Scientist: The target is a probable lipoprotein from Tenacibaculum.

Target sequence: MKKLILLLTFIGILISCEEENQSEIVDIHVNHYKNTAVGLSPQFTLLIQEGAILNTDTWHNFYSSIEGFTYEPGYIYALSVKKETIQNPLQDTNSFKYSLQKILSKEKVSEDVSFDLTLKLEGDNFVNTSSSDFLILDAITIDCENLCQELENKLQTENNVFGTFKHIDENNLQLISLN

Starting minibinder sequence: NPPLTDEDFAEIRKLIKEFLEEYMKNNGPVQSEEEFDALFREFIKFIEAKGFHPDEHERDEVRHHMQHKLHKLQQ

This is the structural model for those sequences.
């Protein structure tokens, strides 16, 4: 009879390490421009509001992504997202995966809206000069109009440089002032 | 807890540099992600003791600044 062999086989199945993802549906807001940020290397981030800062003037850099969300600059979004907690047993901190459930609203900002970006932070430069263009993170062209010489000078001489911008299109920002 | 201000983050960036420099002086370069994660947890405890109380997203901001500074110091 093979019953004893089945019992010995079950002794070999000790512990299944099962990762359980806790999830919730949350509302987040996404701002109409991406921010310049640091990390292992300089990068763009989304700006989001979640939880207590919803509908305030405070925004956070979002160093992750929202699966299924296609970002278009110039709009403020309200999203319903699935937020999954990913436990890593080798780390004492949680990580999160965000995935789009529903776009609750998508509102185009006025063409008069301006916003600030850091162009240089404590010696770390987000702006490349190539030929005749100033590029933020090799991706977004600065239309600097009559400020091009001042921009070049500040990027060369100052440790911190900030600019005020307006939207032109997905790949171009108009420089309004330098601070 | 209120959001951390730009001035708070500037102070925290200064503390990151000092903390990493002291650690590396005593222990050499950081050699693994596990070592970095332990160091980040100790840094958070350190700034909490100084009265900074970052929320989830602000902790992630601090982590990215710490990664950036570490990369720069170890070049």
């Amino acid at each position: 009879m093979k019953k004893l062999i089945l019992l010995l086989t079950f002794i070999g199945i000790l512990i299944s390490c099962e990762e359980e993802n806790q999830s919730e549906i949350v509302d987040i807001h996404v701002n109409h421009y991406k921010n310049t940020a640091v990390g292992l290397s300089p990068q763009f981030t989304l700006l989001i509001q979640e939880g207590a800062i919803l509908n305030t003037d405070t925004w956070h850099n979002f160093y992750s992504s929202i699966e299924g969300f296609t970002y278009e600059p110039g709009y403020i979004y309200a999203l319903s997202v699935k937020k999954e907690t990913i436990q890593n047993p080798l780390q004492d901190t949680n990580s999160f995966k965000y995935s789009l459930q529903k776009i609750l609203s998508k509102e185009k900002v006025s063409e008069d809206v301006s916003f600030d970006l850091t162009l240089k932070l404590e010696g770390d430069n987000f702006v490349n000069t190539s030929s005749s263009d100033f590029l933020i993170l090799d991706a977004i062209t600065i239309d600097c109009e009559n400020l091009c010489q001042e921009l070049e000078n500040k990027l060369q001489t100052e440790n911190n440089v900030f600019g005020t911008f307006k939207h032109i299109d997905e790949n171009n920002l108009q420089l309004i002032s330098l601070n | 807890n209120p959001p951390l201000t730009d001035e708070d983050f500037a102070e925290i960036r200064k503390l990151i540099k000092e903390f990493l420099e002291e650690y590396m002086k005593n222990n050499g370069p950081v050699q693994s992600e596990e070592e970095f994660d332990a160091l980040f947890r100790e840094f958070i405890k350190f700034i909490e003791a100084k009265g900074f109380h970052p929320d989830e997203h602000e902790r992630d901001e601090v982590r990215h600044h710490m990664q950036h500074k570490l990369h720069k110091l170890q070049q």

All structures and effects on binding here are computed predictions, not measurements.

Is the design with binder aspartate 55 to alanine and glutamate 61 to aspartate a poorer binder than the starting one?

Colleague: No, it is predicted to be equivalent, so the starting design remains the running best. Loop position 55 loses a faint contact with target His60. In helix 3, the shorter Asp61 still hydrogen-bonds to target Asn61 and Tyr63 but fits less closely against them. Elsewhere the binder gains hydrogen bonds to target His60 and the Leu40 backbone while losing its salt bridge to target Lys83, so the changes may offset each other.

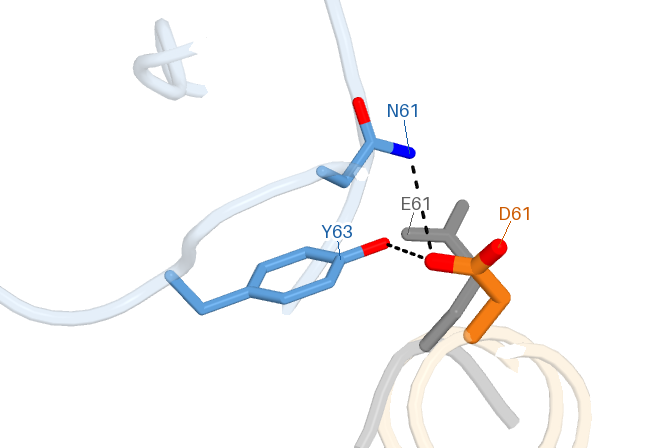
Binder glutamate 61 to aspartate, with the old side chain gray, the new one orange, and target Asn61 and Tyr63 blue. Here and below, any dashes link polar atoms that lie close in one sampled model; only those that persist from model to model count as bonds in the text.

Scientist: Does the binder do worse than the running best after glutamate 56 to leucine and glutamate 58 to valine?

Colleague: Yes, it is predicted to bind worse. In helix 3, Glu56 forms a salt bridge with target Lys83 and lies against Phe96, while binder Glu58 rests on target His60. With these hydrophobic replacements the binder sits differently, and they only graze target Gln91 and Leu40, respectively. Losing the charge pair may contribute.

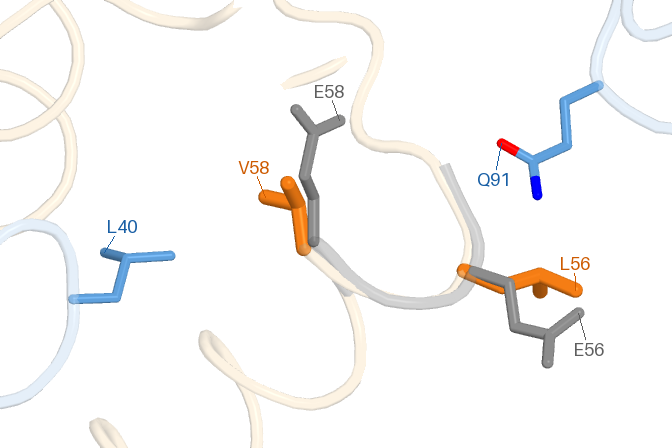
Glutamate 56 to leucine and glutamate 58 to valine near target Leu40 and Gln91, with the old binder laid onto the new pose.

Scientist: What happens to affinity when binder histidine 57 changes to methionine?

Colleague: Predicted affinity falls. His57, in helix 3, hydrogen-bonds to target Glu50 and nestles against target His60 and Phe62. Methionine touches target Ile48 and His60 but cannot replace that hydrogen bond, and the neighboring salt bridge to target Lys83 disappears. The site appears to prefer a polar ring.

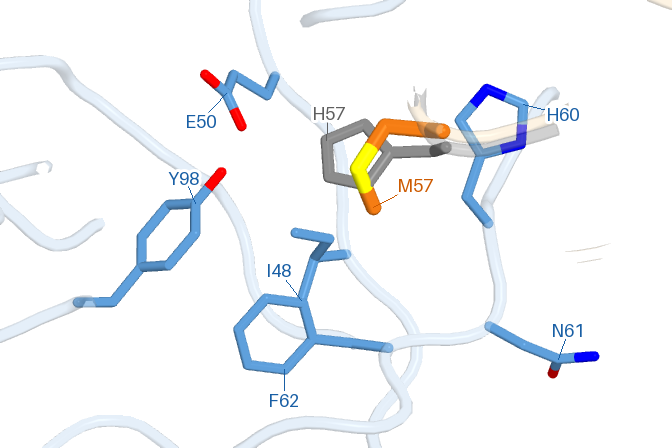
Histidine 57 to methionine among target Ile48, Glu50, His60 and Phe62.

Scientist: Is the arginine 63 to lysine design a poorer binder than the running best?

Colleague: No, it is modelled as equivalent, and the mutation is not kept. Neither side chain at this helix 3 position holds a contact with the target, and both are positive, which probably explains the tolerance.

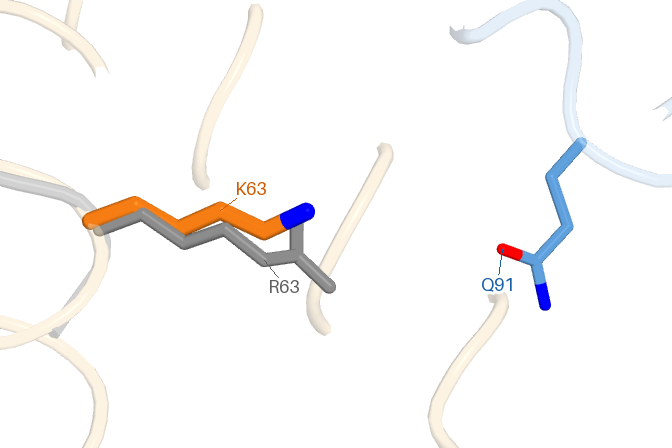
Arginine 63 to lysine, shown with target Gln91.

Scientist: Does the binder do worse after glutamate 61 to proline and arginine 63 to glutamate?

Colleague: Yes, it is predicted to bind far worse. It can no longer be placed reliably on the target, so there are no new contacts to interpret. Proline could distort helix 3 and cannot reproduce glutamate's hydrogen bonds to target Asn61 and Tyr63, though the charge reversal at binder position 63 may also matter.

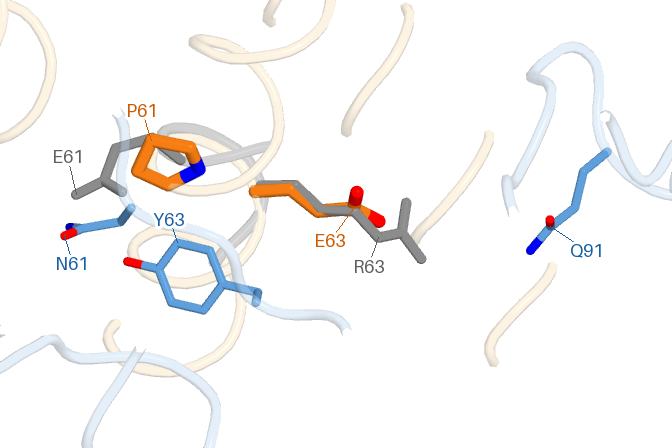
Glutamate 61 to proline and arginine 63 to glutamate, laid onto the earlier design's pose beside target Asn61, Tyr63 and Gln91.

Scientist: How does affinity respond to lysine 25 to alanine and glutamine 67 to leucine in the binder?

Colleague: Computed affinity rises, and this becomes the running best. Position 25, in helix 1, has no lasting target contact either way. In helix 3, Gln67 only brushes target Gly39 and Leu40, whereas leucine settles against Leu40. That hydrophobic pairing may help, despite binder Glu61 losing its hydrogen bond to target Tyr63, but the mutations' effects cannot be separated.

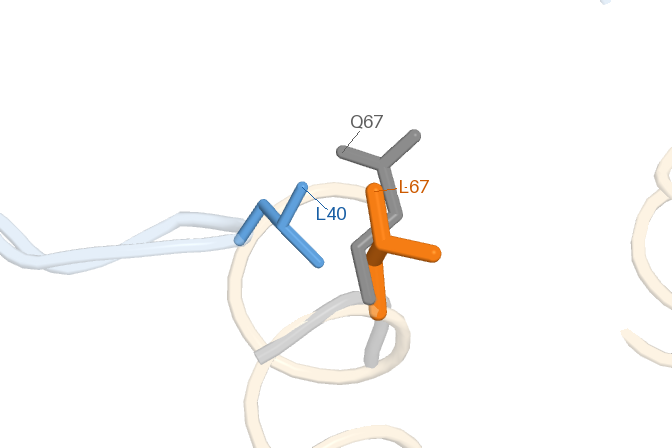
Glutamine 67 to leucine beside target Leu40.

Scientist: Is the design with arginine 13 to aspartate and lysine 72 to arginine a poorer binder than this running best?

Colleague: Yes, a far poorer one in the prediction. Arg13, in helix 1, lies along target Leu121 and forms a salt bridge with Glu122. Aspartate loses these contacts, and its charge is ill suited to that glutamate. In helix 3, Arg72 preserves the salt bridge to target Asp124 and adds a hydrogen bond to the Glu122 backbone, so position 13 is the likelier cause.

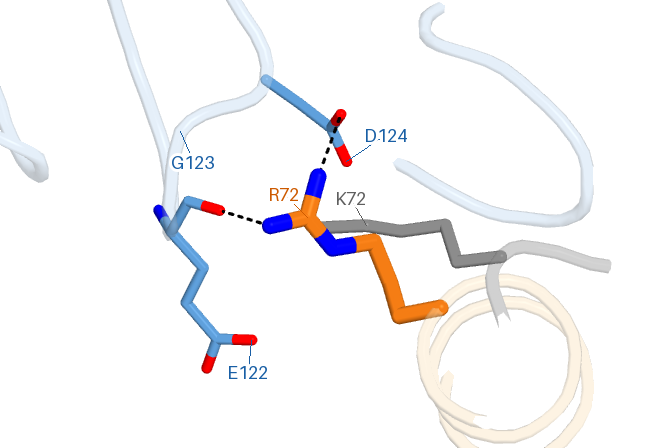
Lysine 72 to arginine with target Glu122, Gly123 and Asp124.

Scientist: Is the binder worse after proline 3 to tyrosine and arginine 41 to lysine?

Colleague: Yes, it is expected to bind far worse. The binder's loop residue Pro3 rests on target Thr58, while tyrosine meets target Ile48, Phe62 and Tyr98 in a different binding arrangement. In helix 2, Lys41 loses arginine's salt bridge to target Asp92. Either the bulky ring or the shorter positive side chain could drive the rearrangement.

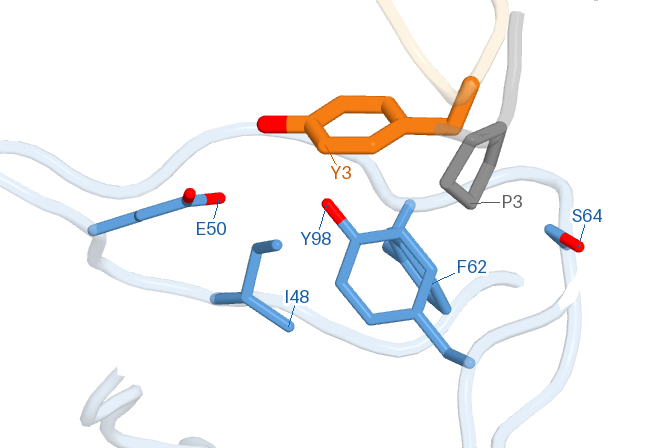
Proline 3 to tyrosine near target Ile48, Phe62 and Tyr98, with the old binder laid onto the new pose.

Scientist: What happens to affinity with binder arginine 13 to leucine and glutamate 58 to aspartate?

Colleague: Modelled affinity falls. Leu13 retains neither arginine's contact with target Leu121 nor its salt bridge to Glu122, and the shorter binder Asp58 scarcely reaches target His60. Lost charge at one position and lost reach at the other could both contribute.

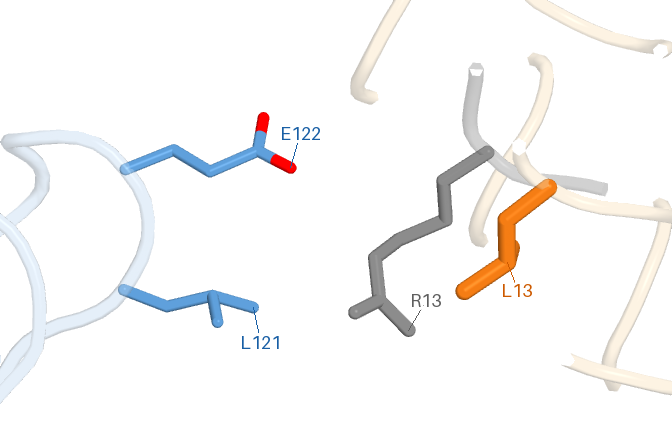
Arginine 13 to leucine with target Leu121 and Glu122.

Scientist: Is the design with arginine 59 to alanine and histidine 65 to glutamine a poorer binder?

Colleague: No, it is predicted to be a better one, and both helix 3 mutations join the running best. Position 59 has no stable target contact before or after, and Gln65 touches target Val38 more lightly than histidine does. Binder Glu61 regains its hydrogen bond to target Tyr63, but the mutated residues' own contacts do not explain the gain.

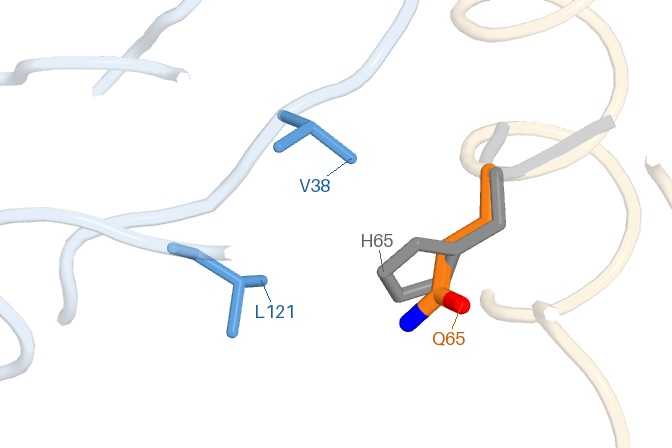
Histidine 65 to glutamine with target Val38 and Leu121.

Scientist: Does this binder do worse after glutamate 61 to aspartate alone?

Colleague: No, it is computed to bind better and becomes the running best. Asp61 keeps both the hydrogen bonding and the close fit with target Asn61 and Tyr63. Binder His57 now reaches target Ile48, and binder Glu58 hydrogen-bonds to target His60. The shorter acid may seat helix 3 better. It brings no predicted gain alongside Ala55 in the starting design, so context seems to matter.

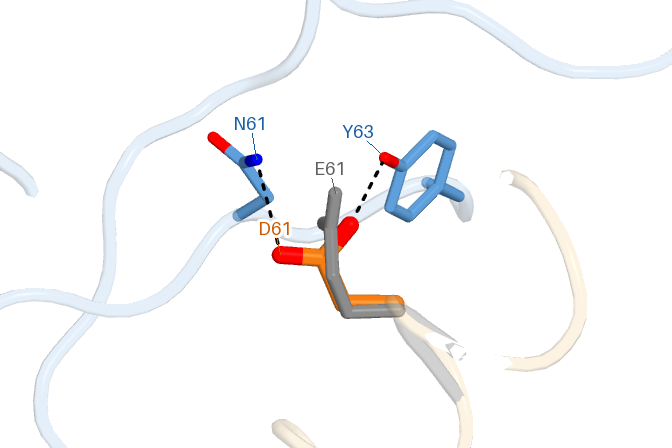
Glutamate 61 to aspartate beside target Asn61 and Tyr63.

Scientist: What do binder glutamate 33 to lysine and leucine 67 to alanine do to affinity?

Colleague: Predicted affinity holds about steady, and the running best stays. In helix 2, Glu33's hydrogen bond to target Gln91 gives way to glancing contacts with Gln91 and Thr93. The small Ala67 hardly reaches target Leu40. Neither original contact appears essential here.

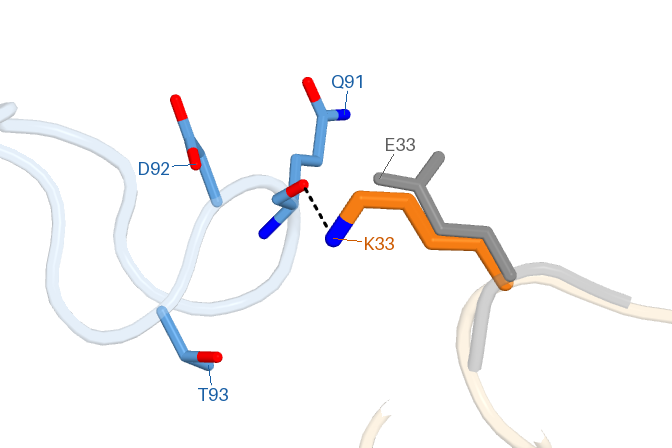
Glutamate 33 to lysine near target Gln91, Asp92 and Thr93.

Scientist: Is the design with arginine 13 to histidine and lysine 72 to alanine a poorer binder?

Colleague: Yes, it is predicted to be much poorer, with no dependable placement on the target. Binder Arg13 and Lys72 form salt bridges with target Glu122 and Asp124, respectively. A mostly neutral histidine and an alanine would leave this acidic patch without those partners, a plausible explanation.

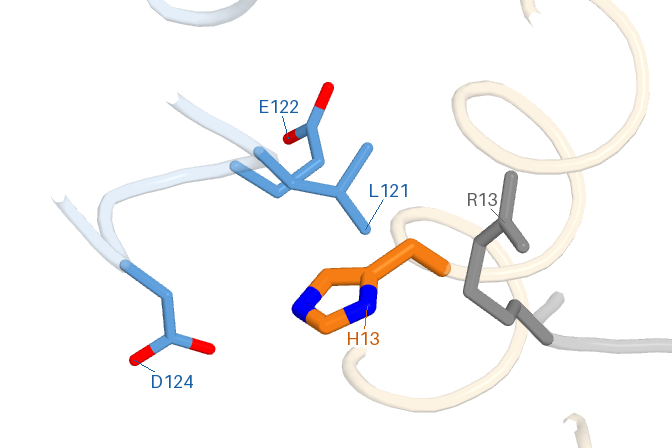
Arginine 13 to histidine with target Leu121, Glu122 and Asp124.

Scientist: Is the binder worse after histidine 64 to phenylalanine and glutamine 65 to tyrosine?

Colleague: Yes, its modelled binding is far worse. Phe64 keeps histidine's contacts with target Gly39 and Tyr63, and Tyr65 stays against target Val38 while adding a hydrogen bond to Glu122. Elsewhere, though, helix 3 loses its contact with target Ile48 and hydrogen bonds to target His60 and the Gly39 backbone. The larger rings may disturb how the helix sits.

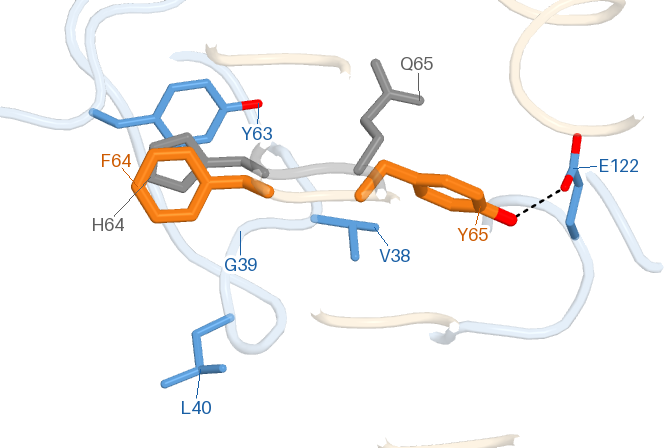
Histidine 64 to phenylalanine and glutamine 65 to tyrosine among target Val38, Gly39, Tyr63 and Glu122.

Scientist: What happens to affinity when arginine 13 to alanine and histidine 64 to lysine enter the binder?

Colleague: It is predicted to fall. Ala13 still touches target Leu121 and Glu122 but cannot form the salt bridge, and Lys64 still meets target Gly39 and Tyr63. The binder shifts, losing its salt bridge to target Lys83 and bringing its Asp6 near the like-charged target Asp116. Poorer charge matching may be responsible.

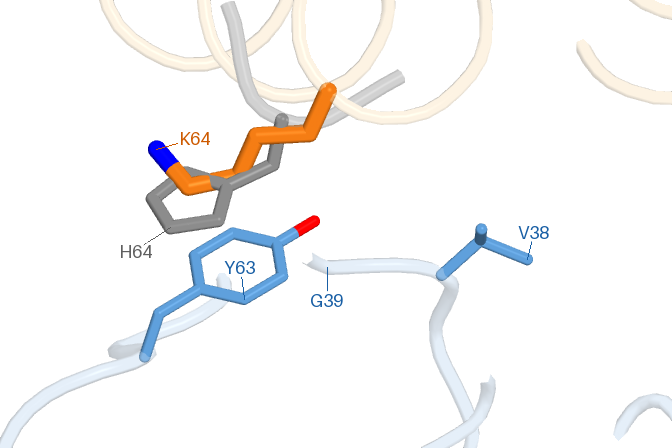
Histidine 64 to lysine beside target Val38, Gly39 and Tyr63.

Scientist: Is the design with glutamate 33 to glutamine and leucine 67 to arginine a poorer binder?

Colleague: No, it is computed to be equivalent, and neither mutation is kept. Gln33 loses the hydrogen bond to target Gln91. Arg67 lies against target Leu40 as leucine does, perhaps through the hydrocarbon part of its side chain. Both binder positions again look tolerant.

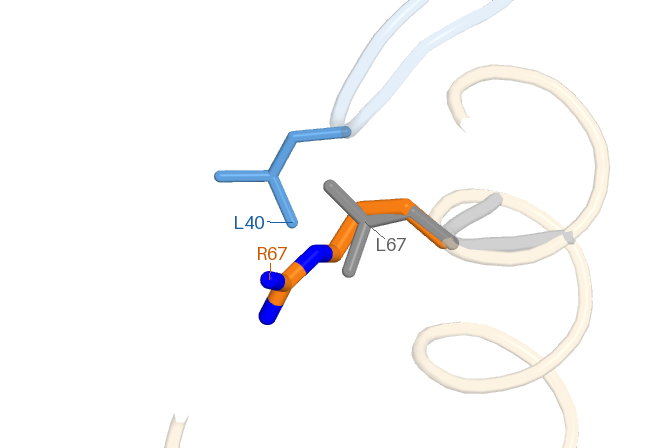
Leucine 67 to arginine beside target Leu40.

Scientist: Does the binder do worse after histidine 68 to phenylalanine?

Colleague: No, it is predicted to bind about the same, so the running best keeps histidine. Either ring at this helix 3 position fits against target Val38, Gly39 and Asp124. Phenylalanine gives up the side-chain hydrogen bonds to Gly39 and Asp124, but reaches target Pro42 and forms a main-chain hydrogen bond with Gly39. Binder His71 leaves target Leu40. The gains and losses may balance.

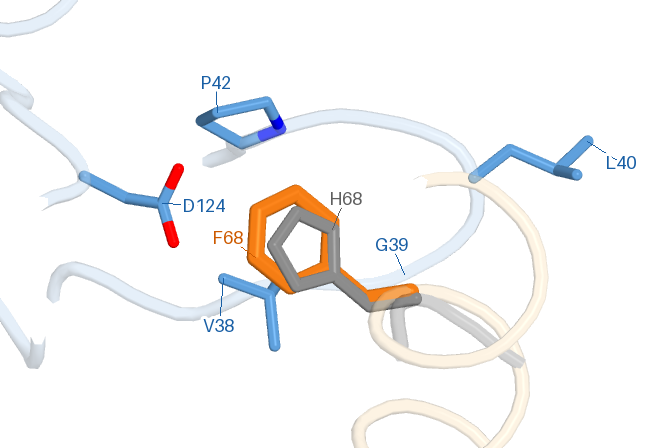
Histidine 68 to phenylalanine among target Val38, Gly39, Leu40, Pro42 and Asp124.

Scientist: Which design is best overall?

Colleague: The one carrying lysine 25 to alanine, arginine 59 to alanine, glutamate 61 to aspartate, histidine 65 to glutamine and glutamine 67 to leucine. It is predicted to bind far better than the start, with a confidently modelled interface.

Final sequence: NPPLTDEDFAEIRKLIKEFLEEYMANNGPVQSEEEFDALFREFIKFIEAKGFHPDEHEADDVRHQMLHKLHKLQQ

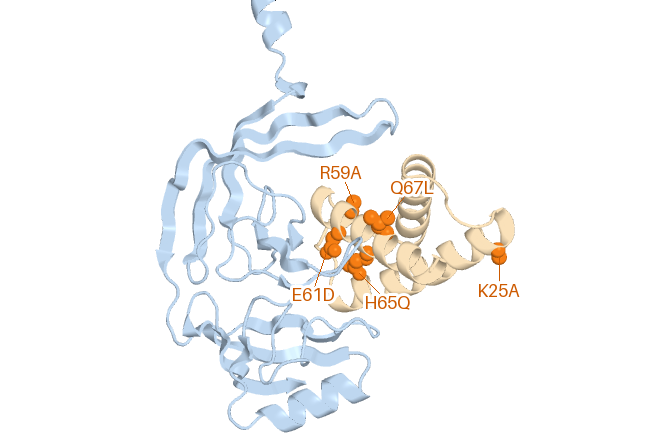
The final complex, with the target pale blue, the binder pale orange and side chains that differ from the start as orange spheres.

Scientist: What does this target want from a binder?

Colleague: The predictions favor a largely polar helix 3 as the main binding surface. They favor glutamates at binder positions 56 and 58 facing target Lys83 and His60, a histidine at 57 that hydrogen-bonds to target Glu50, and, in this background, a short acid at 61 for target Asn61 and Tyr63. Farther along, moderately sized His64 and Gln65, followed by histidine or phenylalanine at 68, cover the target's Val38 and Gly39 loop, while binder Leu67 and His71 meet target Leu40.

They also favor long positive side chains, binder Arg13 and Lys72, opposite target Glu122 and Asp124. Every design replacing Arg13 has weaker predicted binding, although each carries another mutation. Binder positions 33 and 67 accept varied side chains.

The predictions argue against methionine at binder position 57. From paired mutations only, they also discourage removing those positive charges, making 56 and 58 hydrophobic, combining proline at 61 with an acid at 63, enlarging 64 and 65 together, and pairing tyrosine at 3 with lysine at 41.